Client: The target is the PRD domain of LicT, a transcription antiterminator from Bacillus subtilis. What is its site like?

Consultant: It spans helices and loops, mixing hydrophobic side chains with polar and charged ones. Every structure and outcome here is computed rather than measured, so any of them may be mistaken.

Client: The target sequence is: DIPIECMEVSEEIISYAKLQLGKKLNDSIYVSLTDHINFAIQRNQKGLDIKNALLWETKRLYKDEFAIGKEALVMVKNKTGVSLPEDEAGFIALHIVNAELNEEMP

The starting minibinder, 68 residues long, is: DELERARREQTELLLELAERIIERPDWRRSPAVAARLLEKILEGAVLSPGDARLIRRAAEAFRREAEQ

Computed backbone of the complex, before any changes:
């Protein structure tokens, strides 16, 4: 049901994030990010993009993760041809942040 | 339908983040930042009354701590 391109790009993004951050990421991110990207592409193609309520905070507080999120948009464009808005870089960054925090929990 | 799904997805992501902020003891060392994030989640997510109450109480606690 989820296109293989979404699964492939999600794996690429997660591998990149692990290298850039030098951290383990909780494996739940594979499912959550893949689902998110699939629906984000569908929303974008229908002109139904949503605003990220934490975009400004993410840029300030999670600069590294936001930078990864922007690179993720490039990877999505390269793999699928779809250009997602900056709000989506913020959502990808938040998925990464949550995976970091979930891995750090005792 | 699709707008509702998108709002649900954002709410789920933001609730997960809020839970981590509330649960992690290191956020008590940065209470002003924690309060701001929780306040923005309250403003931006479509929350059940129960979730909103929990997050609001946590934000108020962090804000009070930051002012001391």
């Amino acid at each position: 049901d989820i296109p293989i391109e979404c699964m492939e790009v999600s794996e690429e993004i997660i591998s990149y994030a692990k290298l850039q951050l030098g951290k383990k990421l909780n494996d739940s991110i594979y499912v959550s990010l893949t689902d998110h990207i699939n629906f984000a592409i569908q929303r974008n193609q229908k002109g139904l993009d949503i605003k990220n309520a934490l975009l400004w905070e993410t840029k300030r507080l999670y600069k590294d993760e936001f930078a990864i999120g922007k690179e993720a948009l490039v990877m999505v464009k390269n793999k699928t041809g779809v250009s997602l808005p900056e709000d989506e870089a913020g959502f990808i960054a938040l998925h990464i942040v949550n995976a970091e925090l979930n891995e750090e929990m005792p | 339908d699709e707008l509702e799904r998108a709002r649900r997805e954002q709410t789920e992501l933001l609730l997960e983040l809020a839970e981590r902020i509330i649960e992690r003891p290191d956020w008590r060392r940065s209470p002003a930042v924690a309060a701001r994030l929780l306040e923005k989640i309250l403003e931006g997510a479509v929350l059940s009354p129960g979730d909103a109450r929990l997050i609001r109480r946590a934000a108020e606690a962090f804000r009070r701590e930051a002012e001391q």

What does R5I do in the binder's first helix?

Consultant: The start has no reliable pose, so Arg5 has no known partners. The mutation is predicted to be harmless but brings no gain, and is not kept. Ile5 makes no lasting contact with the target.

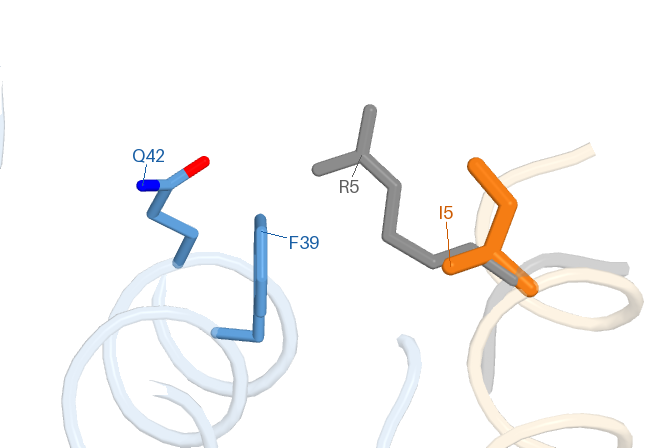
R5I near target Phe39 and Gln42, with the old side chain gray, the new one orange and target residues blue. Each close-up shows one of several predicted models, with close polar atoms joined by dashes; a bond that most other predictions lack is treated as absent in the text.

Client: And L13F, along the same helix?

Consultant: Leu13's contacts are likewise unknown. The design is about level with the start, which remains the running best. The larger, aromatic side chain leaves the pose unresolved.

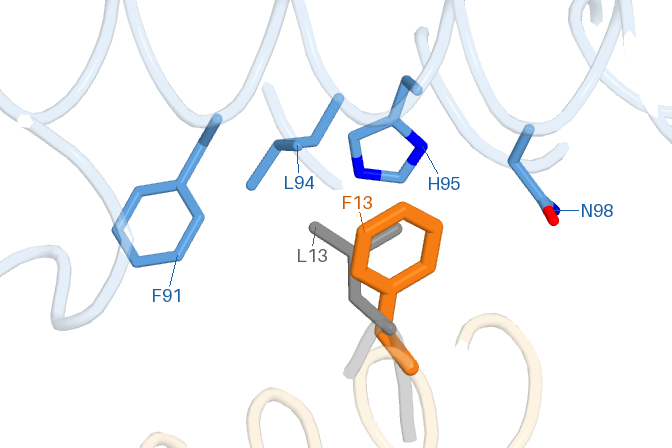
L13F with target Phe91, Leu94, His95 and Asn98.

Client: What about Q10F?

Consultant: Gln10, also in the first helix, has no assignable partners in the start. Phenylalanine is predicted to be harmful and is dropped. The pose stays uncertain, so contacts cannot say why.

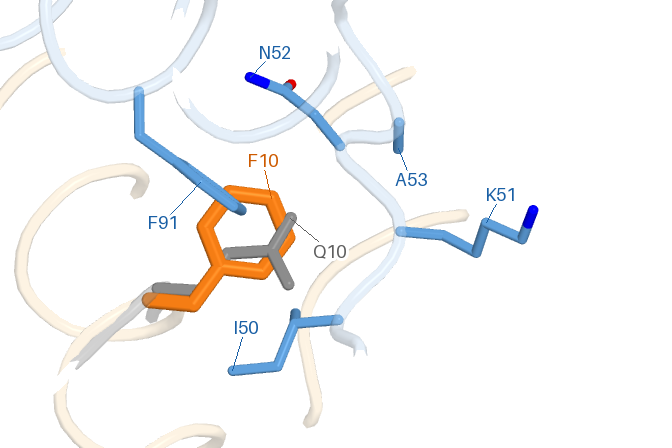
Q10F with target Lys51, Ala53 and Phe91.

Client: How does E16G fare?

Consultant: It removes the acidic side chain of Glu16, in that same unplaced helix. This design is far superior by the score and becomes the running best. The binder now has a credible pose, with Gly16 just grazing target Asn98. Glycine usually weakens a helix, but here its small size may allow a closer fit.

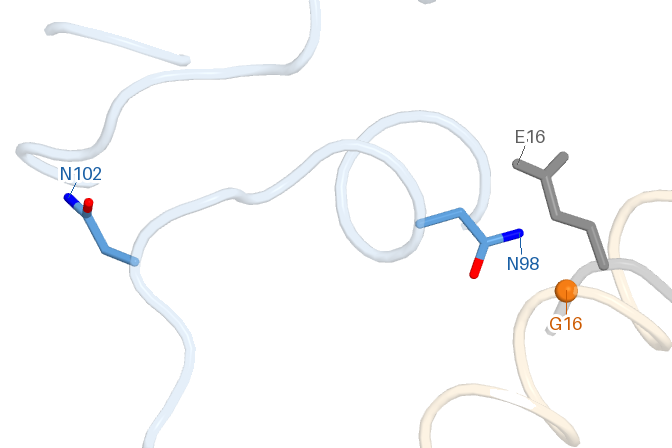
E16G beside target Asn98 and Asn102.

Client: With Gly16 carried forward, what does L14V do?

Consultant: Leu14, in the first helix, rests against target Leu54. Valine is predicted to destabilize the complex greatly. It still reaches Leu54, but binder Lys40 loses that contact and binder Glu2 leaves target Lys46. New hydrogen bonds elsewhere apparently cannot replace the packing that the longer leucine supports.

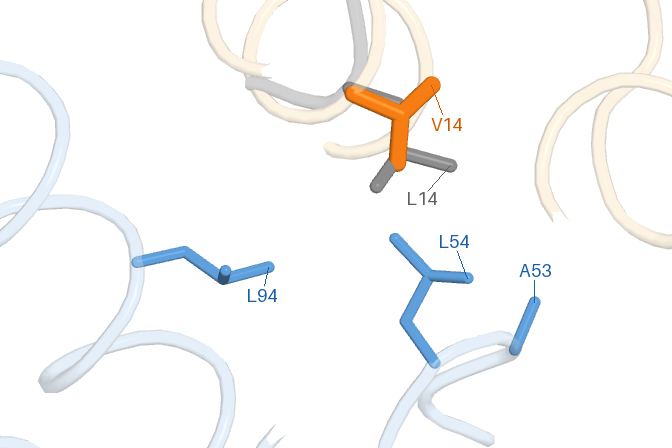
L14V with target Ala53, Leu54 and Leu94.

Client: And R24S, in the loop after the first helix?

Consultant: Arg24 lies against target Glu103 and forms a salt bridge with it. The serine design is inferior by the score. Ser24 has no stable target contact, and binder Asp26 now sits near Glu103, so a favorable charge pair is probably traded for repulsion.

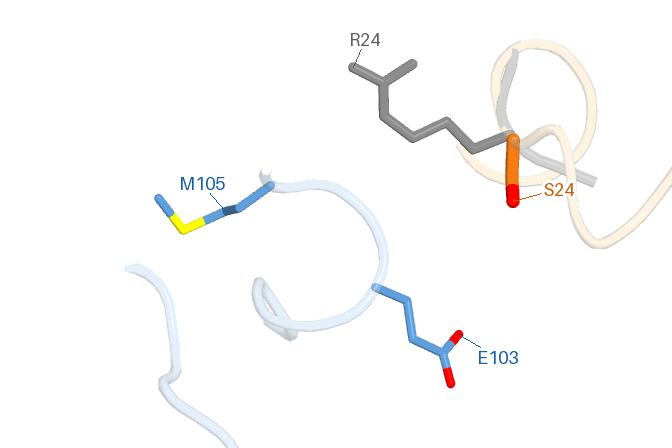
R24S near target Glu103 and Met105.

Client: What happens with A6M?

Consultant: Ala6, early in the first helix, nestles against target Arg43 and Ile50. Methionine is predicted to be very harmful. The binder can no longer be placed reliably, which suggests there is little room for a long side chain.

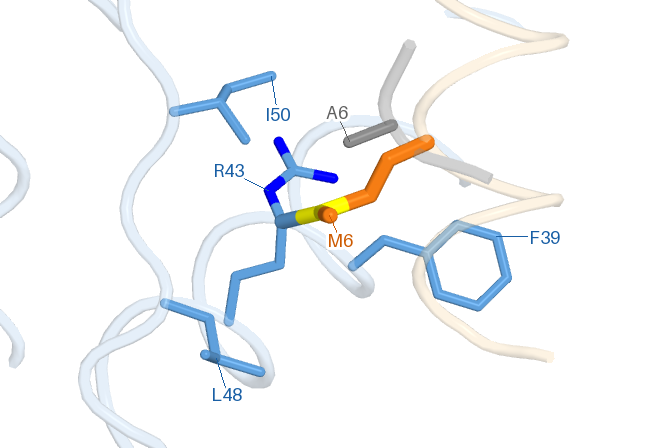
A6M with target Phe39, Arg43, Leu48 and Ile50.

Client: And A6W at that position?

Consultant: It replaces the same alanine against target Arg43 and Ile50. This design is also far inferior by the score, with no dependable pose. A flexible chain and a rigid ring fare alike, so size is the likely problem.

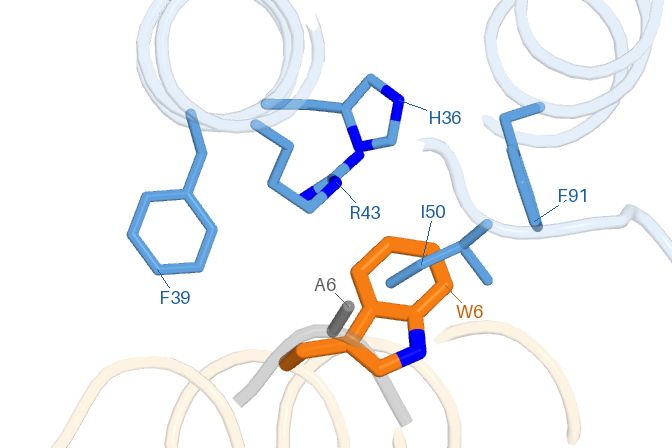
A6W with target His36, Phe39, Arg43, Ile50 and Phe91.

Client: What does K40A do in the third helix?

Consultant: Lys40 touches target Leu54 and Glu57. The mutation is predicted to be helpful and joins Gly16 in the running best. Ala40 keeps both contacts, while binder Leu37 shifts from target Glu57 to Tyr62. Lysine makes no salt bridge here, so a compact, helix-favoring alanine may supply the packing without a long chain to immobilize.

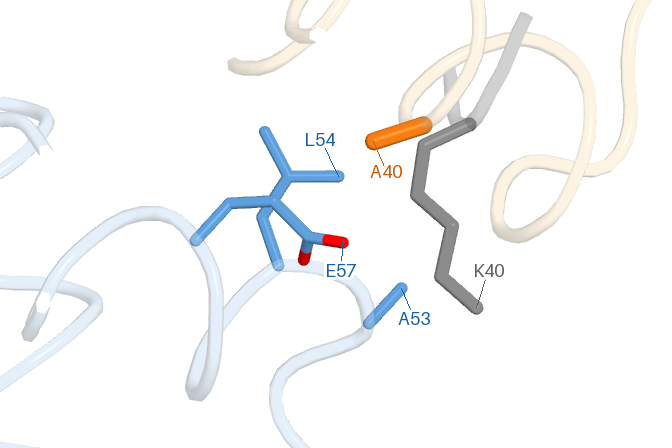
K40A with target Ala53, Leu54 and Glu57.

Client: What about G16E, which restores the glutamate?

Consultant: Gly16 only brushes target Asn98. The reversal is predicted to destabilize the complex, so glycine stays. Glu16 actually leans on Asn98 and hydrogen bonds to target Asn102, but binder Arg28 loses a salt bridge to target Glu65, and binder Arg29 a hydrogen bond to target Leu61's backbone. Glutamate may shift the whole binder, so extra local contacts need not help.

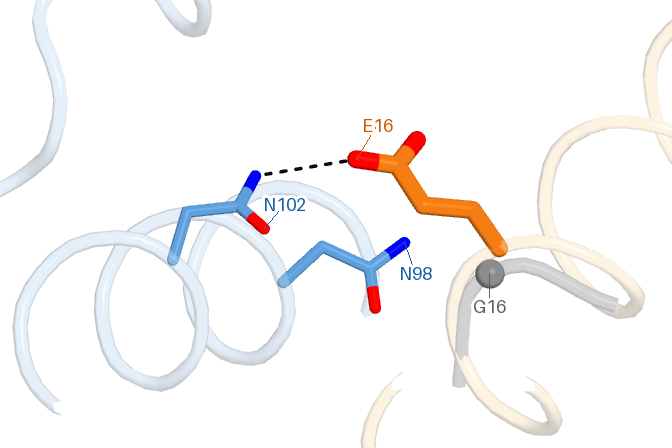
G16E beside target Asn98 and Asn102.

Client: How does R36S compare?

Consultant: Arg36, in the third helix, forms a salt bridge with target Glu57. Serine is predicted to be harmless, and the running best is unchanged. Ser36 has no persistent partner, while the first helix gains packing on target Phe39 and Ile50. Those gains may compensate, or the bridge may contribute little.

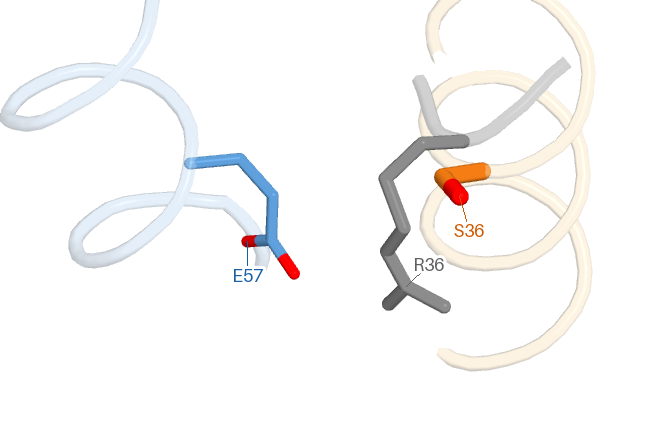
R36S near target Glu57.

Client: And L37V next door?

Consultant: Leu37 sits against target Leu61 and Tyr62. By the score, the two designs are about equal, and leucine stays. Val37 only skims those residues and target Leu54, suggesting that close packing here is dispensable.

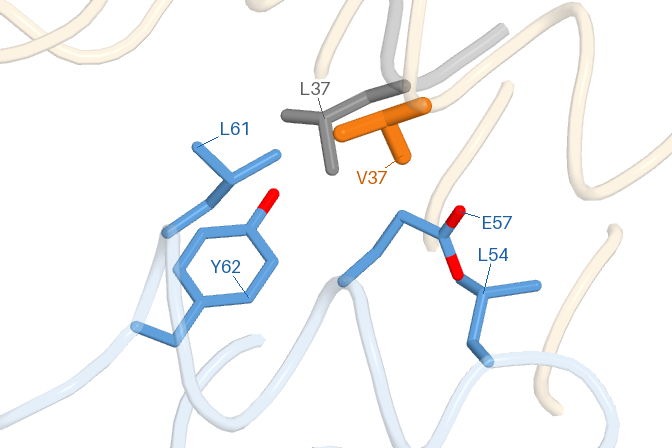
L37V with target Leu54, Glu57, Leu61 and Tyr62.

Client: What does I41R do?

Consultant: Ile41, in the third helix, presses on target Leu54. Arginine is predicted to be very harmful, and the pose becomes unreliable. Placing a charge against a hydrophobic side chain is the likely cost.

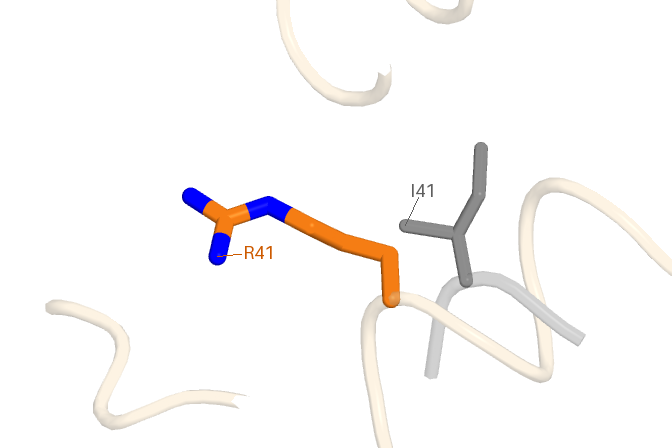
I41R, with the old binder overlaid on the new pose.

Client: What about Q10R?

Consultant: In the running best, Gln10 hydrogen bonds to the backbone of target Lys51 and Ala53 and lies against target Phe91. The arginine design is far inferior by the score, with no trustworthy pose. Glutamine's amide can both donate and accept hydrogen bonds. Neither arginine nor phenylalanine can copy that, which may explain both results at this position.

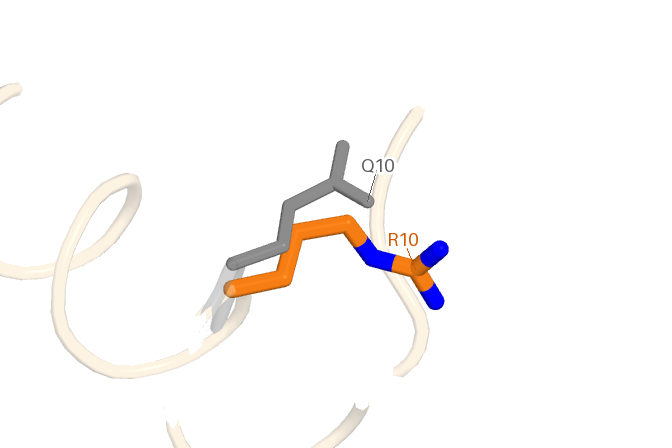
Q10R, with the old binder superimposed on the new pose.

Client: And R20D, late in the first helix?

Consultant: Arg20 touches target Val97 and Glu100 and hydrogen bonds to their backbone. Aspartate is predicted to destabilize the complex severely, leaving the binder's placement uncertain. It is short, cannot donate to backbone carbonyls, and is probably repelled by this acidic stretch of the target.

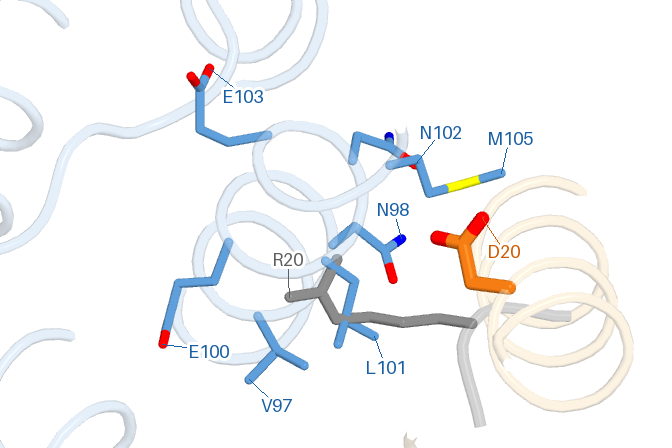
R20D with target Val97, Asn98, Glu100 and Glu103.

Client: How does D26E fare in the second helix?

Consultant: Asp26 makes only glancing contact with target Tyr62. Glutamate is predicted to stabilize the complex and is kept. Glu26 rests on target Glu103 and Met105, and Glu103 also gains a salt bridge with binder Arg24 and a hydrogen bond and packing with binder Trp27. Binder Arg28 and Arg29 lose their links to target Glu65 and Leu61. The charge is unchanged, so the extra length probably helps this segment settle against the target's C-terminal loop.

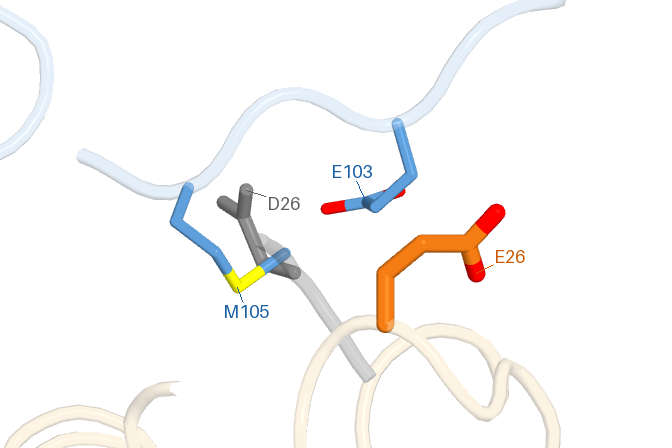
D26E near target Glu103 and Met105, with the old binder overlaid on the new pose.

Client: Which design is best overall?

Consultant: E16G+D26E+K40A, which has a confidently modelled interface and is far superior to the start by the score. Its sequence is: DELERARREQTELLLGLAERIIERPEWRRSPAVAARLLEAILEGAVLSPGDARLIRRAAEAFRREAEQ

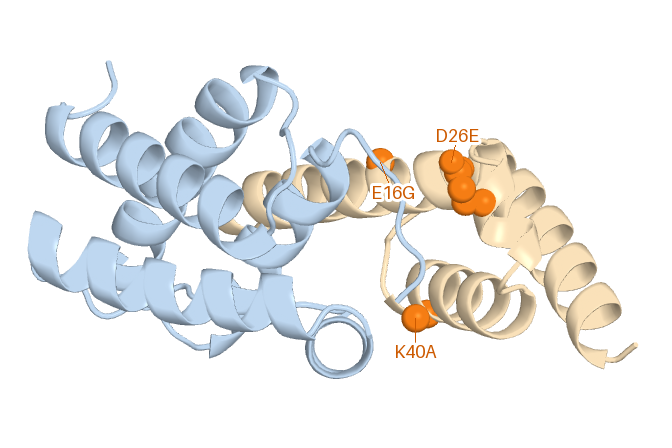
The whole final complex, with the target pale blue, the binder pale orange and the side chains that differ from the start as orange spheres.

Client: So what does this target want from a binder?

Consultant: The predictions favor a closely fitted first helix, with small residues at binder positions 6 and 16, Gln10's amide against the backbone of target Lys51 and Ala53, and Arg20 donating to the backbone around target Val97 and Glu100. Binder Leu13 covers target Phe91, Leu94 and His95, though its importance is not established.

Around target Leu54, they favor hydrophobic Leu14 and Ile41 with a compact Ala40. At target Glu103 and Met105, they favor a positive Arg24 and glutamate's reach at position 26, with Trp27 packing alongside. Binder positions 36 and 37 appear more forgiving.

They disfavor bulk at binder position 6, phenylalanine or arginine at 10, a shorter chain at 14, acids at 16 or 20, losing the arginine at 24, and a positive charge at 41.